# Nanobody substitutions against an HTH marR-type domain-containing protein

The target is an HTH marR-type domain-containing protein from Mycoplasmopsis bovigenitalium.

Target sequence: MSQNLESSIRESLQNLVTSFDKKINKIVLENKITLSQFMVLEALYLQGDMCISQVRDLICSSVGTIPIIINNLEKANLIKRVCVPCDKRMSKLELTNEGWEVISRLLPINKSIIKNSFKNLSEDEKKQLLYLLNKIEIN

Starting nanobody, numbered sequentially along the chain: QVQLVESGGGLVQPGGRLRLSCAASGFRFRAVLIQWYRQSPGTERELVAAINLLTGVTDYGDSVKGRFTISRDNAKTTVYLEMNSLKPEDTATYYCSALYLGQRYWGRGTQVTVSS

Predicted complex (target, then binder):
Amino acid sequence: MSQNLESSIRESLQNLVTSFDKKINKIVLENKITLSQFMVLEALYLQGDMCISQVRDLICSSVGTIPIIINNLEKANLIKRVCVPCDKRMSKLELTNEGWEVISRLLPINKSIIKNSFKNLSEDEKKQLLYLLNKIEIN
Amino acid sequence: QVQLVESGGGLVQPGGRLRLSCAASGFRFRAVLIQWYRQSPGTERELVAAINLLTGVTDYGDSVKGRFTISRDNAKTTVYLEMNSLKPEDTATYYCSALYLGQRYWGRGTQVTVSS
């Protein structure tokens, strides 16, 4: 049976994401963290301190395991919980000094992987790709 | 959380003009497609205009080309629909919509009535 165009696009997107994940996963495992842990560290590094719910929203593929990932990062002293001054029922996650050192070392490598992966596209083609992806609606 | 708040609707005579505003917030990434839709009673919602907040690329429905202009403010938090040469056929509830990370969000709508 031939695949229709929509199914081929979906499969291609999935395979590209998997390929990106494979490349960075090799590097993060050499540094004794998981890919999911790296994604949490990256989010905190790029976007600053955030609540666990905000982290969960950013890391779509790990819905059921976020508390475990956070606890393991805390146990490894890569992140810490701090109280929100105005609401004691909320806590924010922050990078520790050790967490900063890990992500500062790994993030340039990830940026290089991403940059190289798009080297065959012109600036206009990258803009067009973003435009097309932004039109996709999932109900 | 994503919020879309429309304003600027009202009653106007044929040939008149109105400017609709959509205050859009709650996006972590700027790759957001903002659209204006309109709906008259008994009809399906009709796409009127679209703008991509990241790229600035615009698009228009055939019935409004040349009469309507979609734009955004410098902070990219408000999207405008300038409606010129209004006709009775333009009477509808106008909705701001955002397509963001595969999900569609809707505002409450604002009424535009074009009548003598």
């Amino acid at each position: 049976m031939s695949q229709n165009l929509e199914s081929s696009i979906r499969e291609s997107l999935q395979n590209l994401v998997t390929s990106f994940d494979k490349k960075i996963n090799k590097i993060v495992l050499e540094n004794k963290i998981t890919l999911s842990q790296f994604m949490v560290l990256e989010a905190l590094y790029l976007q600053g301190d955030m609540c666990i719910s905000q982290v969960r929203d950013l890391i779509c593929s790990s819905v059921g395991t976020i508390p475990i990932i956070i606890n393991n990062l805390e146990k490894a002293n890569l992140i810490k919980r701090v109280c929100v001054p105005c609401d004691k029922r909320m806590s924010k996650l922050e990078l520790t000094n050790e967490g900063w050192e890990v992500i500062s070392r790994l993030l340039p490598i990830n940026k290089s992987i991403i940059k190289n992966s798009f080297k065959n596209l012109s600036e206009d083609e990258k803009k067009q790709l973003l435009y097309l992806l932004n039109k996709i609606e999932i109900n | 959380q994503v919020q879309l708040v429309e304003s600027g609707g009202g009653l106007v005579q044929p040939g008149g003009r109105l400017r609709l505003s959509c205050a859009a917030s709650g996006f972590r990434f700027r790759a957001v497609l903002i659209q204006w839709y309109r709906q008259s009673p008994g009809t399906e919602r009709e796409l009127v205009a679209a703008i991509n907040l990241l790229t600035g690329v615009t698009d228009y429905g055939d019935s409004v080309k040349g009469r309507f202009t979609i734009s955004r403010d410098n902070a990219k938090t408000t999207v405008y629909l300038e409606m010129n040469s209004l006709k009775p056929e333009d009477t509808a509830t106008y909705y701001c919509s955002a397509l963001y990370l595969g999900q569609r969000y809707w505002g409450r709508g604002t009424q535009v009535t074009v009548s003598s």

All structures and outcomes described here are computed predictions, plausible but untested by experiment.

## 1. V32T

The first design replaces V32 in the binder's CDR1 with threonine, similar in size but polar. The starting design has no reliable placement on the target, so V32 has no assignable contacts. Computed binding goes down, and the starting sequence remains the working design. The variant cannot be placed reliably either, leaving the decline unexplained.

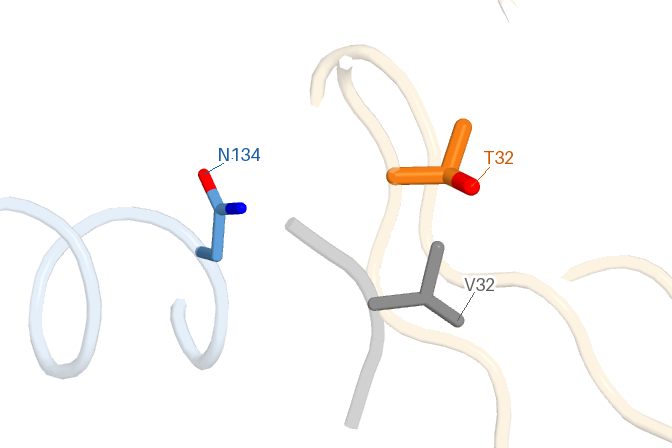
V32T is shown with target N134, with the old side chain in gray, the new one in orange and the target in blue. Dashes in these pictures mark polar contacts in a single prediction; the description keeps to bonds found in a majority of the models.

## 2. L54V

Binder L54 in CDR2, whose partners are likewise unknown, is shortened to valine. Predicted affinity is lower, and leucine stays. The binding mode is still uncertain, so no contact accounts for the result.

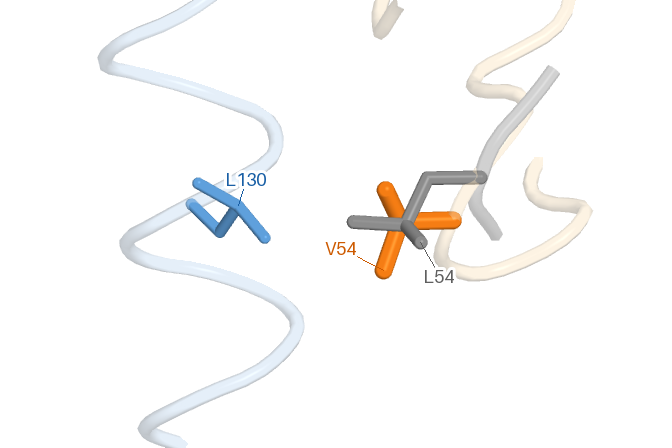
L54V is shown with target L130.

## 3. T55V

This substitution exchanges the hydroxyl of binder T55, a CDR2 residue with no defined contacts, for a methyl group. Computed binding goes up sharply, and T55V enters the working design. The nanobody now adopts a defined pose, with V55 against target K127. Valine probably suits the hydrocarbon stretch of this helical lysine better than a hydroxyl that would have to shed water.

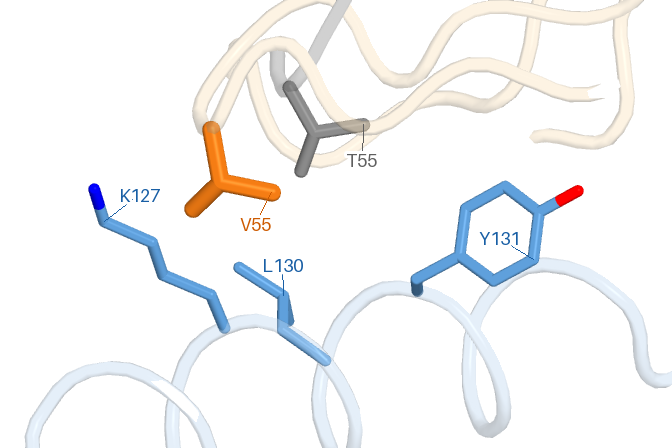
T55V is shown with target K127, L130 and Y131.

## 4. L99Y

In CDR3, binder L99 rests against target K135 and E137 and is changed to tyrosine. Predicted affinity is much lower, so L99 is retained. The complex loses its defined arrangement, perhaps because the larger, rigid ring does not fit where the target's last helix gives way to a loop.

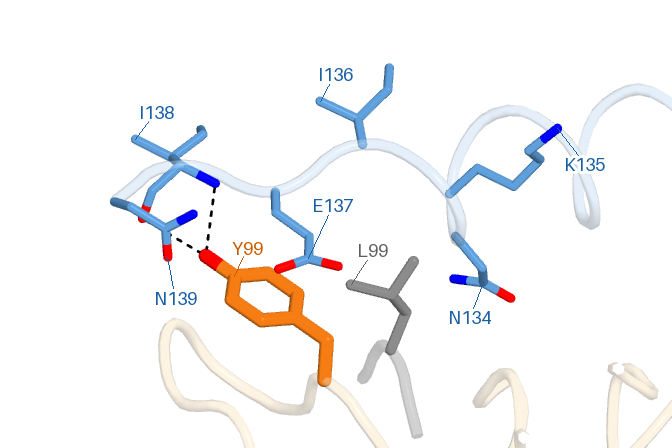
L99Y is shown with target residues N134 through N139.

## 5. N52L and L101R

Binder N52 in CDR2, which hydrogen bonds to target N134, becomes leucine. Binder L101 in CDR3, which has no consistent partner, becomes arginine. Predicted affinity is higher, and both substitutions join the working design.

L52 lies against target L130, Y131 and N134, while R101 hydrogen bonds to the backbone of target D57. Binder L54 loses its close packing with target L130. Broader nonpolar contact at position 52 and a polar anchor at position 101 could each outweigh what is given up, but their contributions cannot be separated.

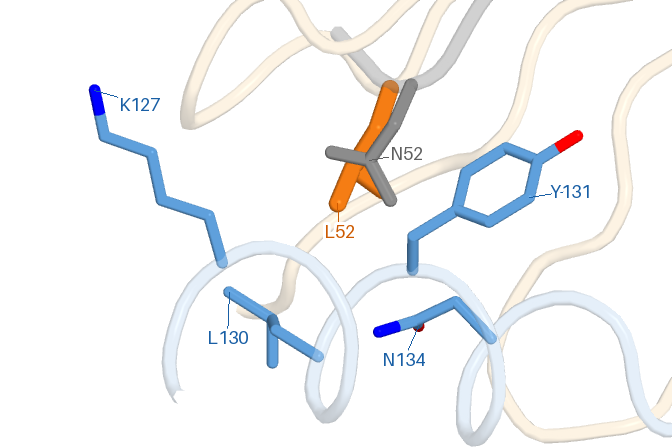
N52L is shown with target K127, L130, Y131 and N134.

## 6. Q103R

Arginine replaces binder Q103, a CDR3 residue that hydrogen bonds to the backbone of target I138. Computed binding is essentially unchanged, and the working design keeps glutamine. R103 finds no lasting partner, which suggests that the glutamine's hydrogen bond adds little overall.

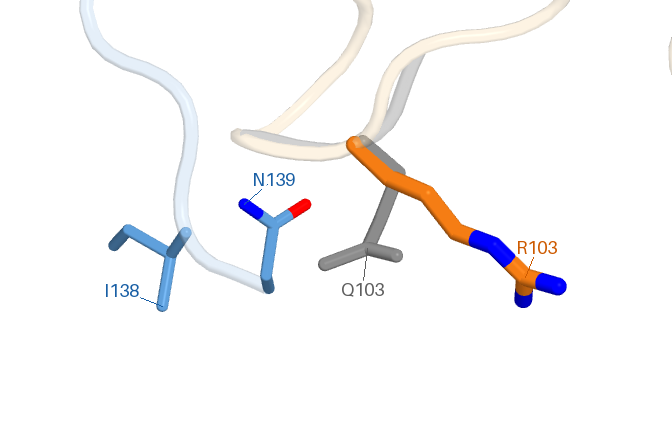
Q103R is shown with target I138 and N139.

## 7. G102D

Binder G102 in CDR3, whose backbone hydrogen bonds to that of target I138, becomes aspartate. Computed binding drops steeply, and the substitution is discarded. No dependable pose remains. Glycine may allow a loop shape or close approach that aspartate hinders, and the added negative charge may also be repelled by target E137.

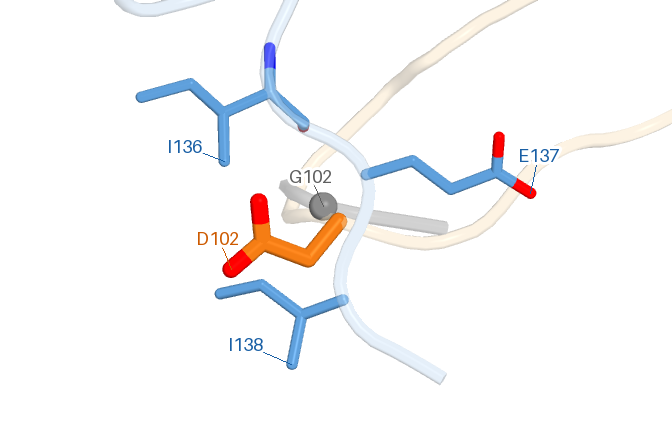
G102D is overlaid on the working design's pose, with target I136, E137 and I138.

## 8. R30N and A50I

Binder R30 in CDR1, which grazes target L58, becomes asparagine. Binder A50 in CDR2, just within reach of target Y131, becomes isoleucine. The pair lowers predicted affinity, and neither is kept.

I50 now packs against Y131 and binder R101 gains a hydrogen bond to the backbone of target L58, while N30 has no stable contact. These changes do not explain the decline, and they show that added contacts need not improve a design.

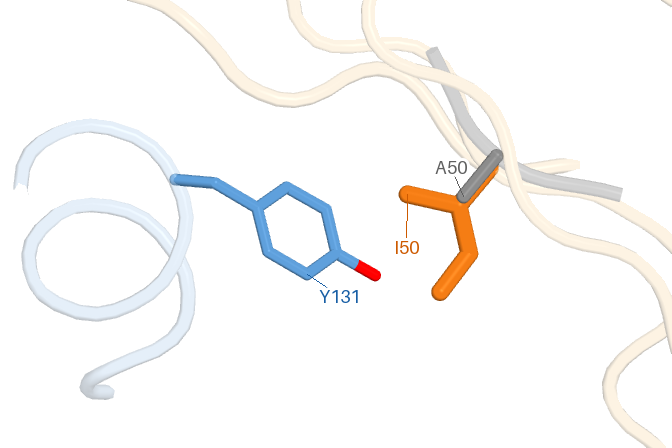
A50I is shown with target Y131.

## 9. F29A and L52K

Alanine replaces binder F29, a CDR1 residue lying against target L58. Lysine replaces binder L52, which meets target L130, Y131 and N134. Predicted affinity is far lower, and the working design stands.

The nanobody can no longer be positioned with confidence. Removing the ring probably sacrifices nonpolar contact, and lysine would bring a charge onto a largely hydrophobic patch. Either or both could be responsible.

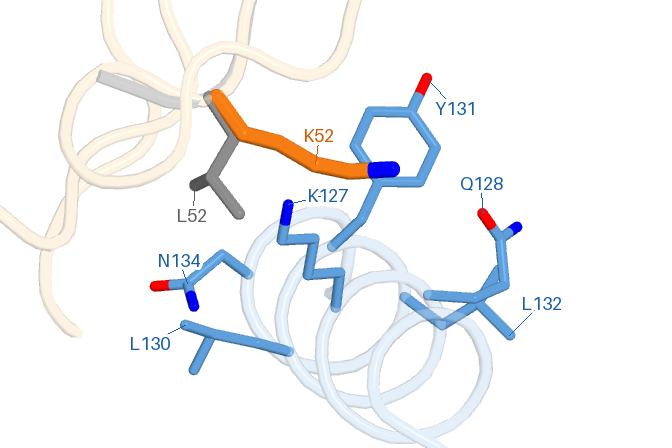
L52K is overlaid on the working design's pose, with target residues including K127, L130, Y131 and N134.

## 10. F29T and Q103F

Binder F29, in contact with target L58, becomes threonine, while binder Q103, bonded to the backbone of target I138, becomes phenylalanine. Computed binding stays about level, and neither substitution is carried forward.

T29 only brushes target Q47, and F103 settles against the target's terminal N139. The new packing may offset a loss at position 29, or both positions may simply be tolerant.

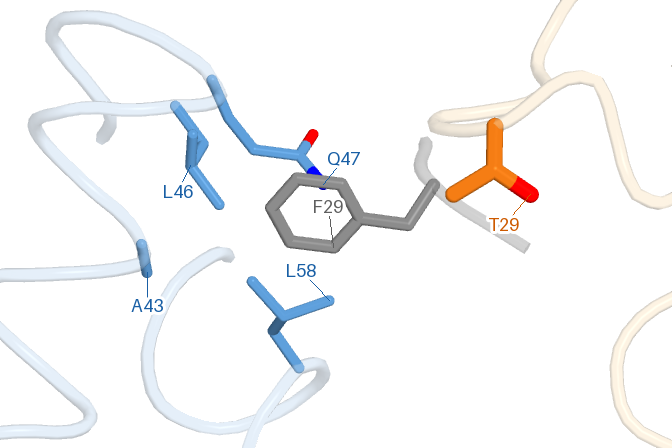
F29T is shown with target A43, L46, Q47 and L58.

## 11. L99Y and R104E

This design changes binder L99, which contacts target K135 and E137, to tyrosine. It also puts glutamate in place of binder R104, a CDR3 residue that packs against E137 and forms a salt bridge with it. Computed binding goes down greatly, and both substitutions are set aside.

The pose becomes uncertain. Reversing the charge would plausibly turn attraction to E137 into repulsion, but L99Y alone causes a large decline in design 4, so the cost of R104E is unknown.

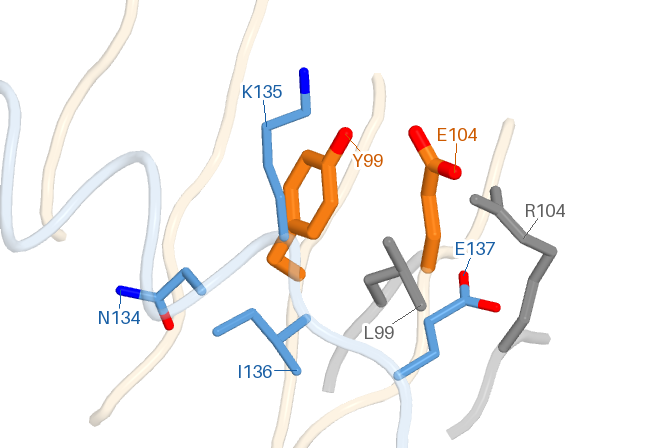
L99Y and R104E are shown with target N134, K135, I136 and E137.

## 12. L52F and R101N

Binder L52, on target L130, Y131 and N134, is enlarged to phenylalanine. Binder R101, which hydrogen bonds to the backbone of target D57, is shortened to asparagine. The result is lower predicted affinity, so L52 and R101 remain.

F52 touches the same residues as leucine, whereas N101 has no persistent contact. Asparagine is probably too short to reach the target backbone, although a poorer fit of the ring at position 52 cannot be excluded.

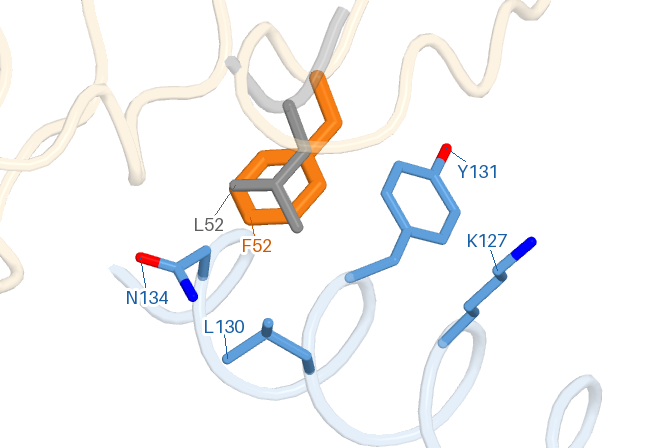
L52F is shown with target K127, L130, Y131 and N134.

## 13. L54I and V57R

In the binder's CDR2, L54 lightly touches target L130 and becomes isoleucine, while V57 sits against target K127 and Y131 and becomes arginine. Predicted affinity is much lower, and the pair is rejected.

No reliable binding mode emerges. A long, positive side chain beside K127 could cause both crowding and repulsion, making V57R the likelier cause, though this design does not isolate it.

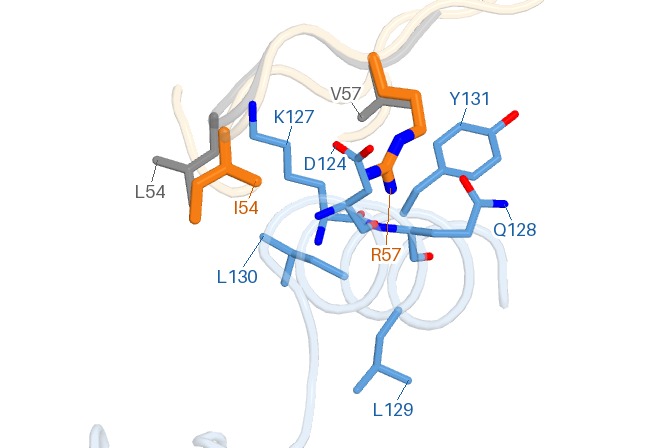
V57R and L54I are overlaid on the working design's pose, with target D124 and K127 through Y131.

## 14. R30G and L54I

Binder R30, in marginal contact with target L58, becomes glycine, and binder L54, at the edge of target L130, becomes isoleucine. Computed binding goes up, and the working design takes both substitutions.

G30 has no regular partner, and I54 still only skims L130. The new contacts arise elsewhere: binder D59 hydrogen bonds to target Y131, and binder R101 to the backbone of target L58. The substitutions may let the loops settle differently, although neither can be credited alone. The bond to L58 also appears in design 8, so it does not guarantee a gain. That I54 is accommodated here points further to V57R as the problem in design 13.

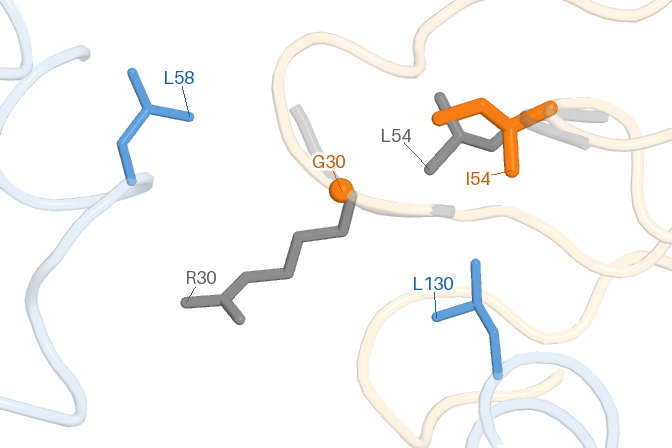
R30G and L54I are shown with target L58 and L130.

## 15. A31L and R104D

Leucine replaces binder A31, a CDR1 residue that grazes target L130 and N134. Aspartate replaces binder R104, the salt-bridge partner of target E137. Computed binding falls sharply, and the working design is unchanged.

L31 packs against L130, while D104 stays against E137, bringing like charges together. Trading a salt bridge for repulsion is the likely reason and agrees with design 11, but A31L may also contribute.

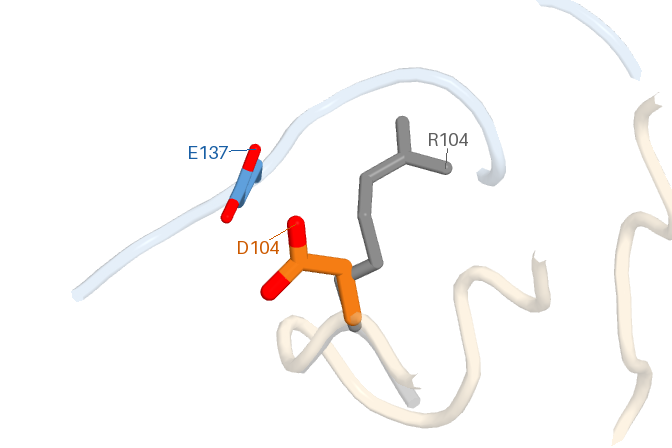
R104D is shown with target E137.

## Final design

Design 14 is the best overall, carrying R30G, N52L, L54I, T55V and L101R. Its predicted affinity is far higher than that of the starting nanobody, and its interface is modelled with moderate confidence.

Final sequence: QVQLVESGGGLVQPGGRLRLSCAASGFRFGAVLIQWYRQSPGTERELVAAILLIVGVTDYGDSVKGRFTISRDNAKTTVYLEMNSLKPEDTATYYCSALYRGQRYWGRGTQVTVSS

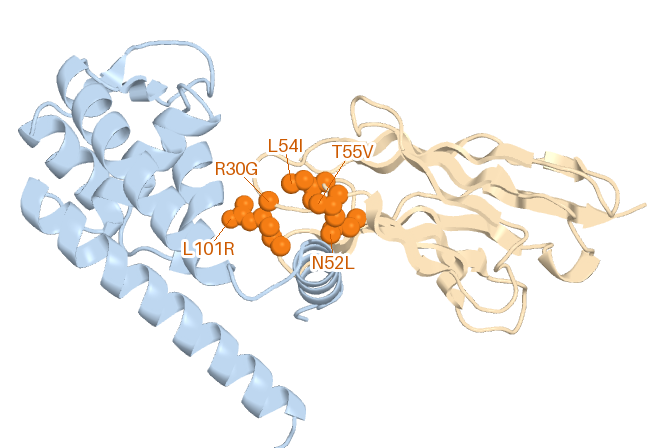
The final complex is shown with the target in pale blue, the binder in pale orange and the side chains that differ from the start as orange spheres.

## What the target wants from a binder

Along the target helix from K127 to K135, the predictions favor aliphatic side chains of modest size. Binder V55 and V57 meet K127, with V57 also on Y131. Binder L52 covers L130, Y131 and N134, and binder L33 meets Y131, N134 and K135. Binder D59 adds a hydrogen bond to Y131. The best-isolated gain is valine over threonine at position 55.

At the target's C-terminal loop, the predictions favor leucine at binder position 99, glycine at 102 for backbone pairing with I138, and arginine at 104 opposite E137. Near target D57 and L58, they favor a long hydrogen-bond donor such as binder R101. Binder F29 packs against target Q47 and L58, though it may be replaceable, and binder position 103 appears tolerant. Binder G30 and I54 are favored as a pair despite little direct contact.

The predictions most clearly disfavor tyrosine at binder position 99 and aspartate at 102. On the less certain evidence of paired substitutions, they also argue against an acidic residue at 104, a short side chain at 101, and positive charge at 52 or 57.